# Designing a minibinder against the Pro69–Leu71 patch of PurS

## The site and its chemistry

The target is phosphoribosylformylglycinamide synthase subunit PurS from Bacteria, a small protein that takes part in purine synthesis. The numbers below count along each chain as shown.

Target sequence: MKVRVHVQRRPGIADPEGSTTAQALRSLGFDGVQEVSIGRAIDVEVATDDAGSALDQVEAMCKQLLTNPVLEDFDLEVLA

The site poses a mixed problem. The target's Pro69, Val70 and Leu71 offer a greasy surface that favors hydrophobic partners. Just before them, Leu65 to Asn68 form a loop with exposed backbone, which calls for hydrogen bonds. Lys63 and Gln64 add a polar edge, and Gly12 and Ile13 lie on a separate loop nearby. A binder has to bury oil against oil without leaving polar groups unsatisfied.

The starting binder is an 83-residue minibinder built of helices.

Starting design: SSPAERARRKAILAKARALKAEVEAMYDIVAADPNYSPARFAKLIQYISEVMELQDPDELEEGLAILKDKFKELVEEYEAAQQ

This is the structural model for those sequences.
């Protein structure tokens, strides 16, 4: 089964990459830019037919390796 | 930011650099072991560097405490695997 991890900056944590990008866009003339949030997607293939098992394994992978436990939140999506 | 906040952040960053050096030393030990992956130590090095970009001293100090605890866990797991 394929699980997509959506990784985003935690709410309330300073996001220097997002803030720098927003400032750059305003400097280019996009004056209405209020906020930029930059996340990433990680697709993980797991050898199981059980969606619950796939989600549990990928959650453990995120907590152990794939995401920054200080700066990032993640959510999981099973892909068809 | 005040001179006191800048001095406090600088002191916390010095501790962060020391922690990063400790993790890097452990990465080198684990990377030389053909039976154990150094990947979690490599990620921890990356995460420390990312947390060091925080400007707020409270957020920075709290983040580094979390990563220091994570480092202790990884070392304990590696040492247990060597027995």
């Amino acid at each position: 089964m394929k699980v997509r991890v959506h990784v985003q900056r935690r709410p309330g944590i300073a996001d220097p990459e997002g803030s720098t990008t927003a400032q750059a866009l305003r400097s280019l003339g996009f004056d209405g830019v209020q906020e930029v949030s930059i996340g990433r997607a990680i697709d993980v293939e797991v050898a199981t037919d059980d969606a619950g098992s796939a989600l549990d394994q990928v959650e453990a992978m995120c907590k152990q390796l794939l995401t920054n436990p200080v700066l990032e939140d993640f959510d999981l999506e099973v892909l068809a | 930011s005040s001179p006191a906040e800048r001095a406090r952040r600088k002191a916390i960053l010095a501790k962060a650099r020391a922690l990063k050096a400790e993790v890097e030393a452990m990465y080198d030990i684990v990377a030389a072991d053909p039976n154990y992956s150094p990947a979690r130590f490599a990620k921890l090095i990356q995460y420390i560097s990312e947390v060091m970009e925080l400007q707020d001293p409270d957020e920075l100090e709290e983040g580094l405490a979390i990563l220091k605890d994570k480092f202790k866990e990884l070392v304990e797991e590696y040492e247990a695997a060597q027995q």

In its model, binder residues Val51, Leu54, Ile66 and Leu67 covered the hydrophobic patch, while Arg40, Lys43, Tyr47, Glu50 and Lys70 dealt with the loop and the polar edge. No binding was measured for anything described here: structures and effects alike are computed.

## Helices 2 and 3 over the hydrophobic patch

The first variant carried L67T. Leu67, on helix 3 of the binder, packed against the target's Pro69 and Val70. The swap put a smaller, partly polar side chain there. The variant ranked far worse, and the starting design remained the best design so far. The model no longer placed position 67 reliably against the target, so its new contacts cannot be read. A likely reason is that threonine offers less hydrophobic surface to this greasy patch.

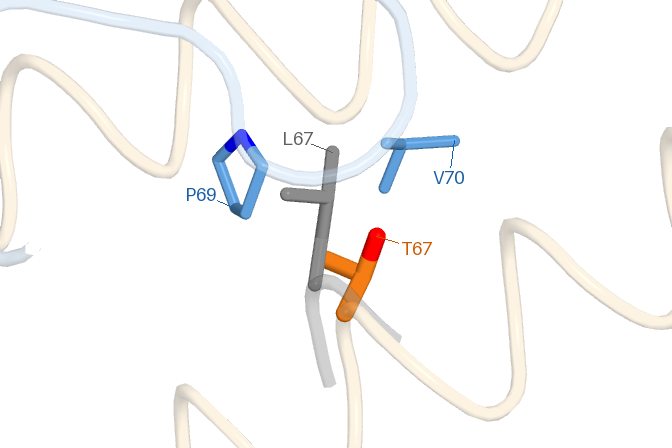
Close-up of L67T, with the old side chain in gray, the new one in orange and the target's Pro69 and Val70 in blue. Only one of the repeated predictions is pictured each time, with dashes for its possible hydrogen bonds; the text follows the consensus of the predictions, so the two can differ.

The next variant, V51N, changed helix 2 of the binder. Val51 sat against the target's Val70 and Leu71, and the swap replaced a hydrophobic side chain with a polar one of similar size. This was a far poorer predicted binder, so the starting design was kept. Asn51 made only slight contact with the same two residues. Its polar amide probably suits two aliphatic neighbors badly.

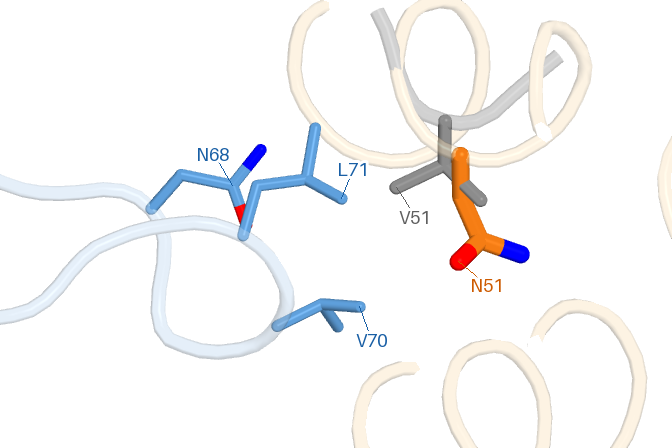
Close-up of V51N beside the target's Asn68, Val70 and Leu71.

## Position 47 beside the Leu65–Asn68 loop

Tyr47, also on helix 2 of the binder, had a busy role. Its side chain hydrogen-bonded to the backbone of the target's Leu65 and Thr67, and it packed on Thr67, Asn68 and Pro69. Y47R exchanged the aromatic ring for a long, positively charged chain. The variant ranked far worse and was set aside. With no dependable placement for Arg47, the model shows no replacement for the lost contacts. The new positive charge may be hard to accommodate here, though the contacts cannot confirm it.

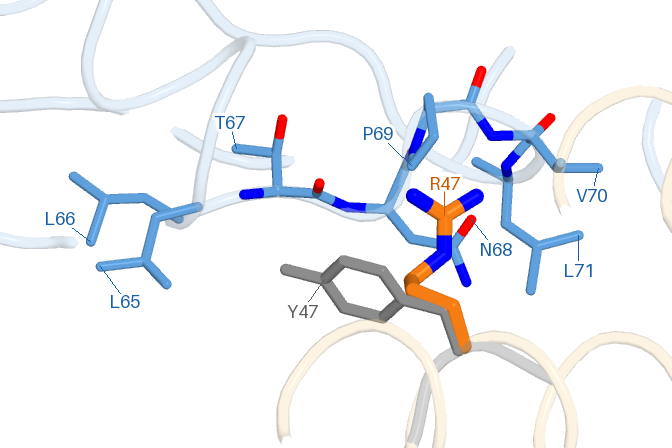
Close-up of Y47R, laid onto the earlier design's pose, with the target's loop from Leu65 to Leu71.

Y47N was tried at the same position, again starting from the tyrosine and its contacts with the target's Leu65, Thr67, Asn68 and Pro69. Asparagine is much smaller than tyrosine, and polar but uncharged. This variant ranked better and became the best design so far. Asn47 kept only its packing on the target's Asn68, and the binder's Leu67 lost its contact with Pro69. In return, the side chain of the binder's Lys43 gained a hydrogen bond to the backbone of the target's Leu65. The smaller residue may have left room for that lysine, a gain that would outweigh a longer list of contacts.

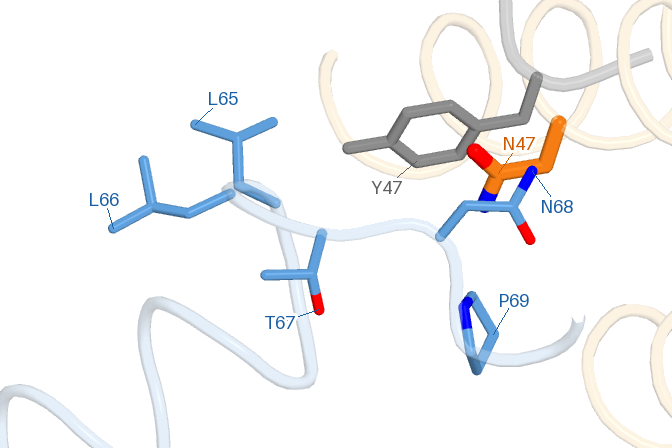
Close-up of Y47N beside the target's Leu65, Leu66, Thr67, Asn68 and Pro69.

## The binder's loop at 54 and helix 3 at 63

L54Y altered a loop residue of the binder. Leu54 packed on the target's Leu71, and the swap brought in a larger aromatic ring with a hydroxyl group. The variant ranked far worse, leaving the Y47N design in place. Tyr54 still packed on Leu71 and also reached the target's Ile13, so the contacts alone do not explain the drop. The ring's extra bulk may have been costly in this spot.

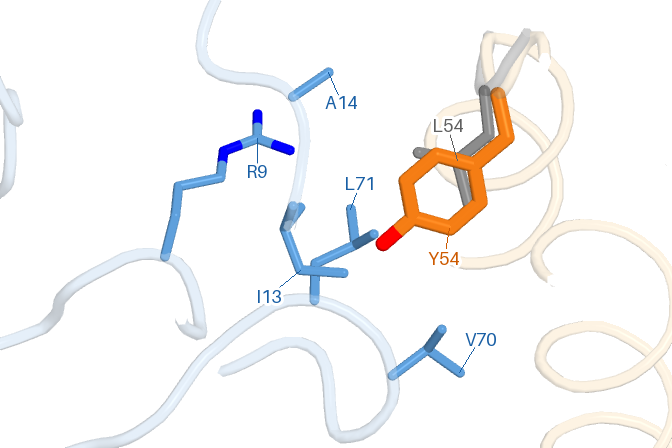
Close-up of L54Y beside the target's Arg9, Ile13, Ala14, Val70 and Leu71.

G63Y placed a large side chain where the binder's helix 3 had none. Gly63 lay close to the target's Val70 with hardly any contact. The result was a far poorer predicted binder, and the Y47N design stayed the best. Tyr63 had no reliable position in the model. The likeliest reason is size: a bulky ring was added where the helix ran close to the target.

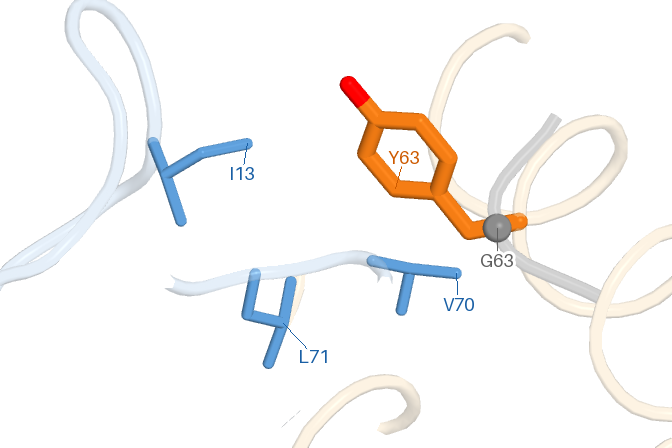
Close-up of G63Y beside the target's Ile13, Val70 and Leu71.

## The basic residues along the polar edge

R40N shortened a side chain on helix 2 of the binder and removed its positive charge. Arg40 packed on the target's Gln64. The variant ranked worse, though not drastically so, and was not carried forward. Asn40 was left with only marginal contact with Gln64, presumably because it is too short to cover it as arginine did.

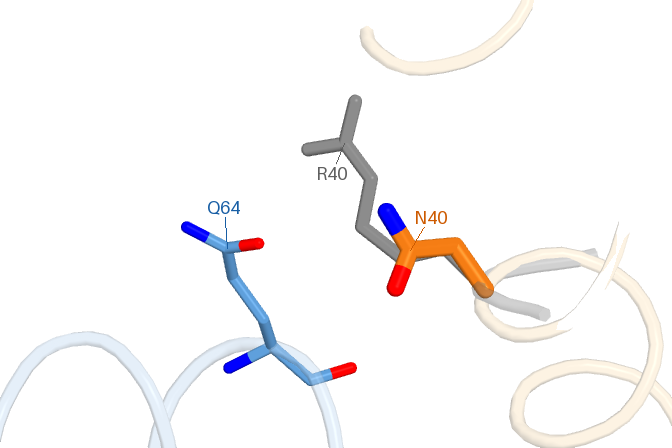
Close-up of R40N beside the target's Gln64.

K43E reversed a charge on the same helix. In the best design so far, Lys43 hydrogen-bonded through its side chain to the backbone of the target's Leu65 and packed on Leu65 and Thr67. With glutamate there, the variant ranked far worse, and the lysine was retained. The model gave no trustworthy placement for Glu43. Losing the positive charge is a plausible cause, and the reversal to a negative one may have made matters worse.

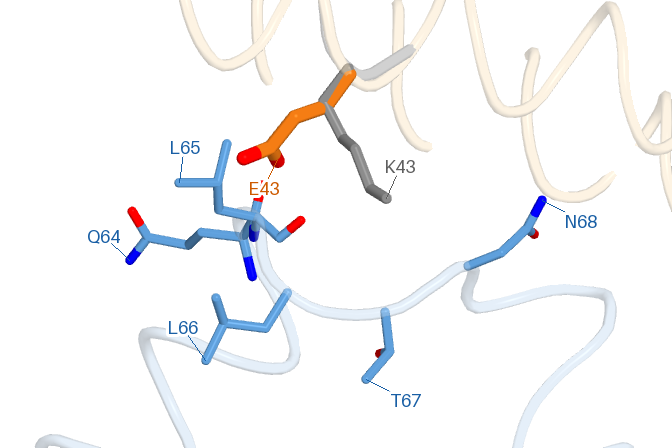
Close-up of K43E, laid onto the earlier design's pose, with the target's Gln64, Leu65, Leu66, Thr67 and Asn68.

K70G stripped a whole side chain from helix 3 of the binder. In the starting design Lys70 had hydrogen-bonded to the backbone of the target's Lys63, but in the best design so far it merely came near that residue. The swap left the ranking about the same, and the lysine was kept. Gly70 made no lasting contact with the target. Since the lysine had been contributing so little, there was probably little to lose.

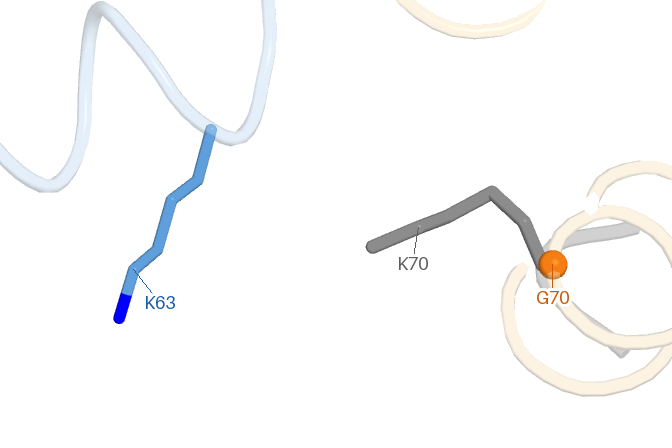
Close-up of K70G beside the target's Lys63.

## Helix 3 at positions 67 and 59

L67K returned to helix 3 of the binder, where Leu67 now packed on the target's Val70 alone. The swap introduced a long chain with a positive charge. It was a far poorer predicted binder, and the Y47N design held its place. Lys67 still packed on Val70 and even hydrogen-bonded to the target's Asn68. Around it, the binder's Leu54 gained packing on the target's Ile13, but Val51 lost its contact with Leu71, and the binder's own Lys43 and Arg40 came close together with like charges. As with threonine, the likely cost lay in giving up a purely hydrophobic side chain on this patch.

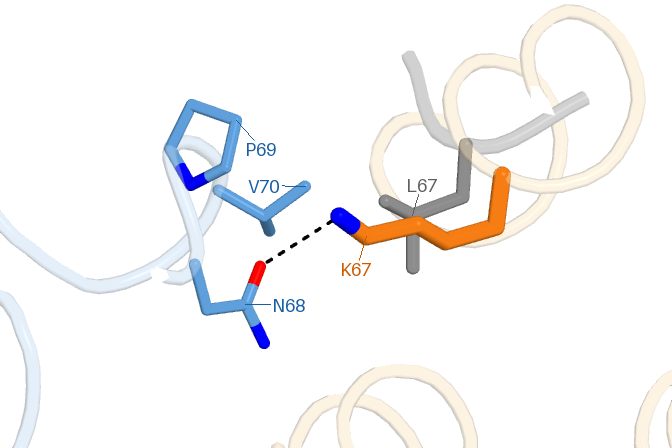
Close-up of L67K beside the target's Asn68, Pro69 and Val70.

E59Q, near the start of the same helix, replaced a negatively charged side chain with a neutral one of nearly the same size. Glu59 lay near the target's Gly12, Ile13 and Ala14 without making much of them. The variant ranked better and became the new best design so far, now carrying Y47N/E59Q. The side chain of Gln59 formed a hydrogen bond to the backbone of the target's Gly12. That added bond is the simplest explanation, though the loss of negative charge may also have played a part.

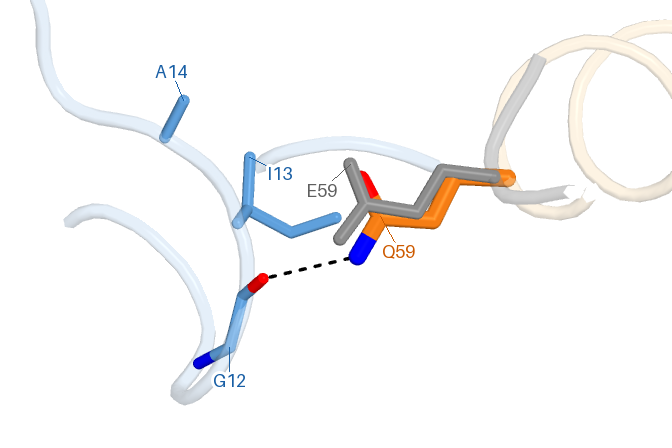
Close-up of E59Q beside the target's Gly12, Ile13 and Ala14.

## Helix 1 and the far end of helix 3

D28N removed a negative charge from helix 1 of the binder. Asp28 had no steady contact with the target. The variant ranked about level with the best design so far, which was left unchanged. Asn28 did not touch the target either, so a neutral result is what its location would suggest.

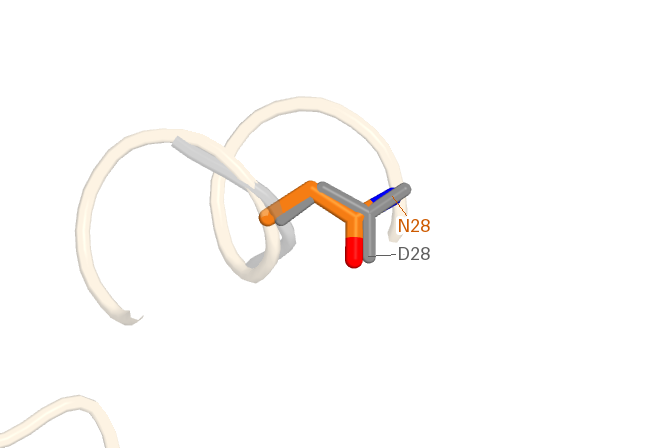
Close-up of D28N, with no target residue near enough to be drawn.

K70I tested a hydrophobic side chain at position 70 of the binder, where Lys70 still only approached the target's Lys63. The outcome was again about the same, and the swap was not adopted. Ile70 shifted its faint contact to the target's Pro69. With glycine and isoleucine both making so little difference, this position seems to lie at the margin of the interface.

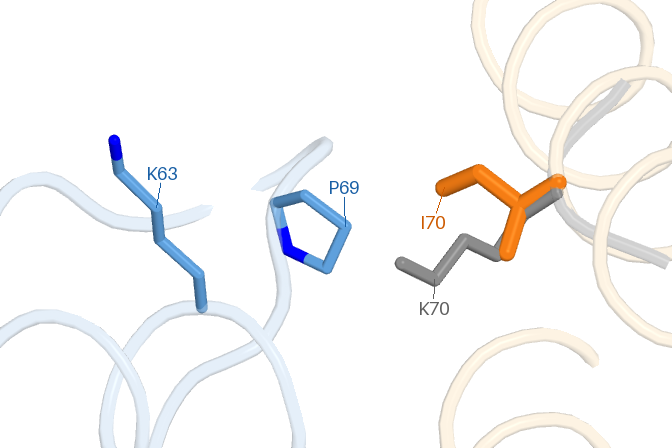
Close-up of K70I beside the target's Lys63 and Pro69.

## Lys43 above the target's loop

K43W exchanged a flexible, charged side chain for the largest aromatic one. Lys43 was hydrogen-bonded to the backbone of the target's Leu65 and packed on Leu65 and Thr67. The variant ranked worse, and the Y47N/E59Q design stayed in front. Yet Trp43 appeared well engaged: it packed on the target's Gln64, Leu65 and Pro69 and hydrogen-bonded to the backbone of Leu65 and Thr67, while the binder's Arg40 gained a hydrogen bond to the backbone of Gln64. These contacts do not account for the result. The missing positive charge is one possible reason.

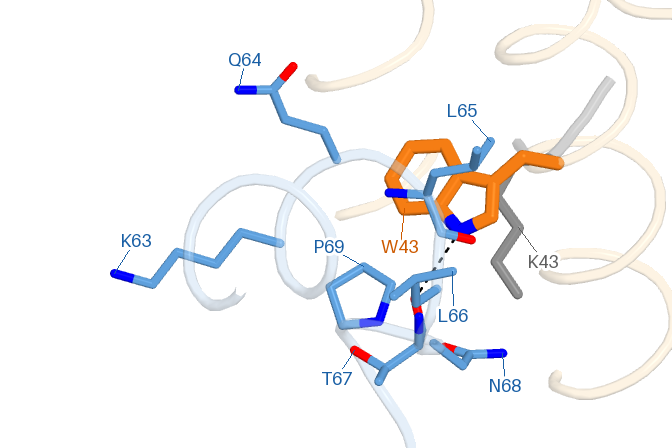
Close-up of K43W beside the target's loop from Lys63 to Pro69.

K43F set a smaller ring, with no polar group, in place of the same lysine and its contacts with the target's Leu65 and Thr67. It too was a poorer predicted binder and was dropped. Phe43 packed on Leu65 but formed no hydrogen bond. The binder's Leu67 gained contact with the target's Pro69, while Arg40 lost its packing on Gln64. Phenylalanine cannot supply the side-chain hydrogen bond that lysine made, and like tryptophan and glutamate it lacks the positive charge.

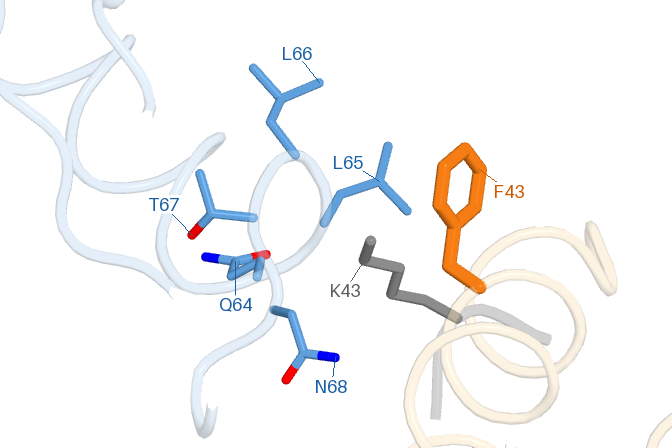
Close-up of K43F beside the target's Gln64, Leu65, Leu66, Thr67 and Asn68.

## Positions 54 and 51 facing Leu71

L54F put an aromatic ring without a hydroxyl group in the binder's loop, where Leu54 packed on the target's Leu71. The variant ranked far worse, so the leucine remained. Phe54 packed on the target's Ile13, Val70 and Leu71, more than leucine had touched, and the binder's Glu50 also gained packing on Leu71. Meanwhile the binder's Lys43 and Arg40, both positive, moved close to each other. Because tyrosine and phenylalanine both fared badly, the bulk of the ring is a likelier culprit than the hydroxyl group, although the contacts do not prove it.

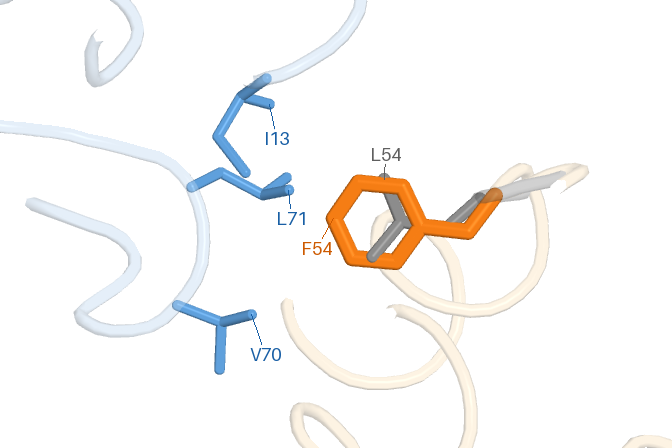
Close-up of L54F beside the target's Ile13, Val70 and Leu71.

V51I lengthened a hydrophobic side chain on helix 2 of the binder. Val51 packed on the target's Val70 and Leu71. The ranking barely moved, and the valine was kept. Ile51 packed on the same two residues, which fits a swap between two similar aliphatic side chains.

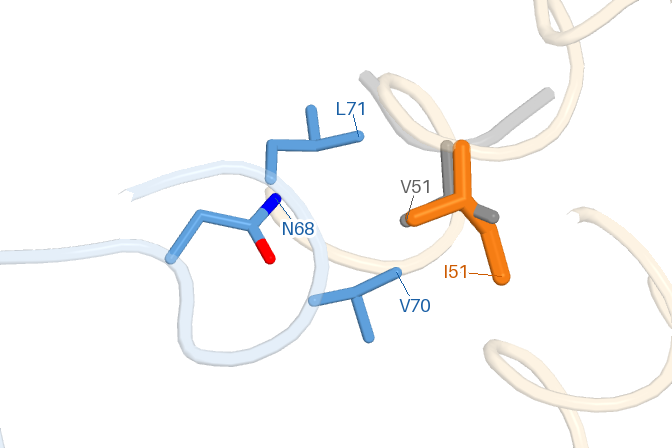
Close-up of V51I beside the target's Asn68, Val70 and Leu71.

The overall best was therefore the design carrying Y47N/E59Q, which ranked better than the starting design.

Final design: SSPAERARRKAILAKARALKAEVEAMYDIVAADPNYSPARFAKLIQNISEVMELQDPDQLEEGLAILKDKFKELVEEYEAAQQ

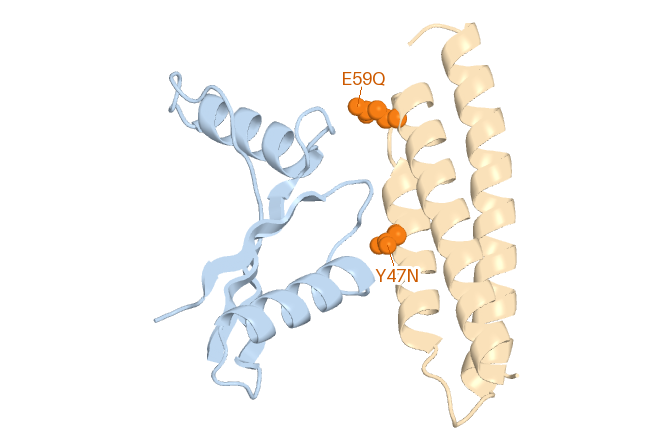
The whole final complex, with the target in pale blue, the binder in pale orange and the side chains changed from the start, Asn47 and Gln59, as orange spheres.

## What this target wants from a binder

The predictions favor an aliphatic core against the target's Val70 and Leu71. In this binder, position 67 should stay leucine, since both a small polar and a charged replacement ranked far worse. Position 51 accepts valine or isoleucine but not asparagine. Position 54 favors leucine over either aromatic ring tried, even though the rings touched more of the target. Ile66 also packs on Val70, but it was never varied.

Around that core, the predictions favor polar side chains matched to the target's loops. Lysine at 43 outranked glutamate, tryptophan and phenylalanine, which points to a positive charge with a hydrogen bond to the backbone of Leu65, although tryptophan shows that hydrogen bonding alone is not enough. Arginine at 40 covers Gln64 better than asparagine. At 47, compact, neutral asparagine beat both tyrosine and arginine; in the final model its own backbone also hydrogen-bonds to the target's Asn68. At 59, glutamine is favored over glutamate and reaches the backbone of Gly12. Glu50 hydrogen-bonds to Asn68, but its importance was not tested.

What to avoid follows from the same comparisons: polar or charged groups on the hydrophobic patch, aromatic rings at 54, a negative charge at 43, and a side chain as large as tyrosine at 63. Positions 28 and 70 tolerated the changes tried and offer little predicted gain. The broader lesson is that a longer list of contacts did not reliably mean a better predicted binder; the kind of side chain, and its fit among its neighbors, appeared to matter as much.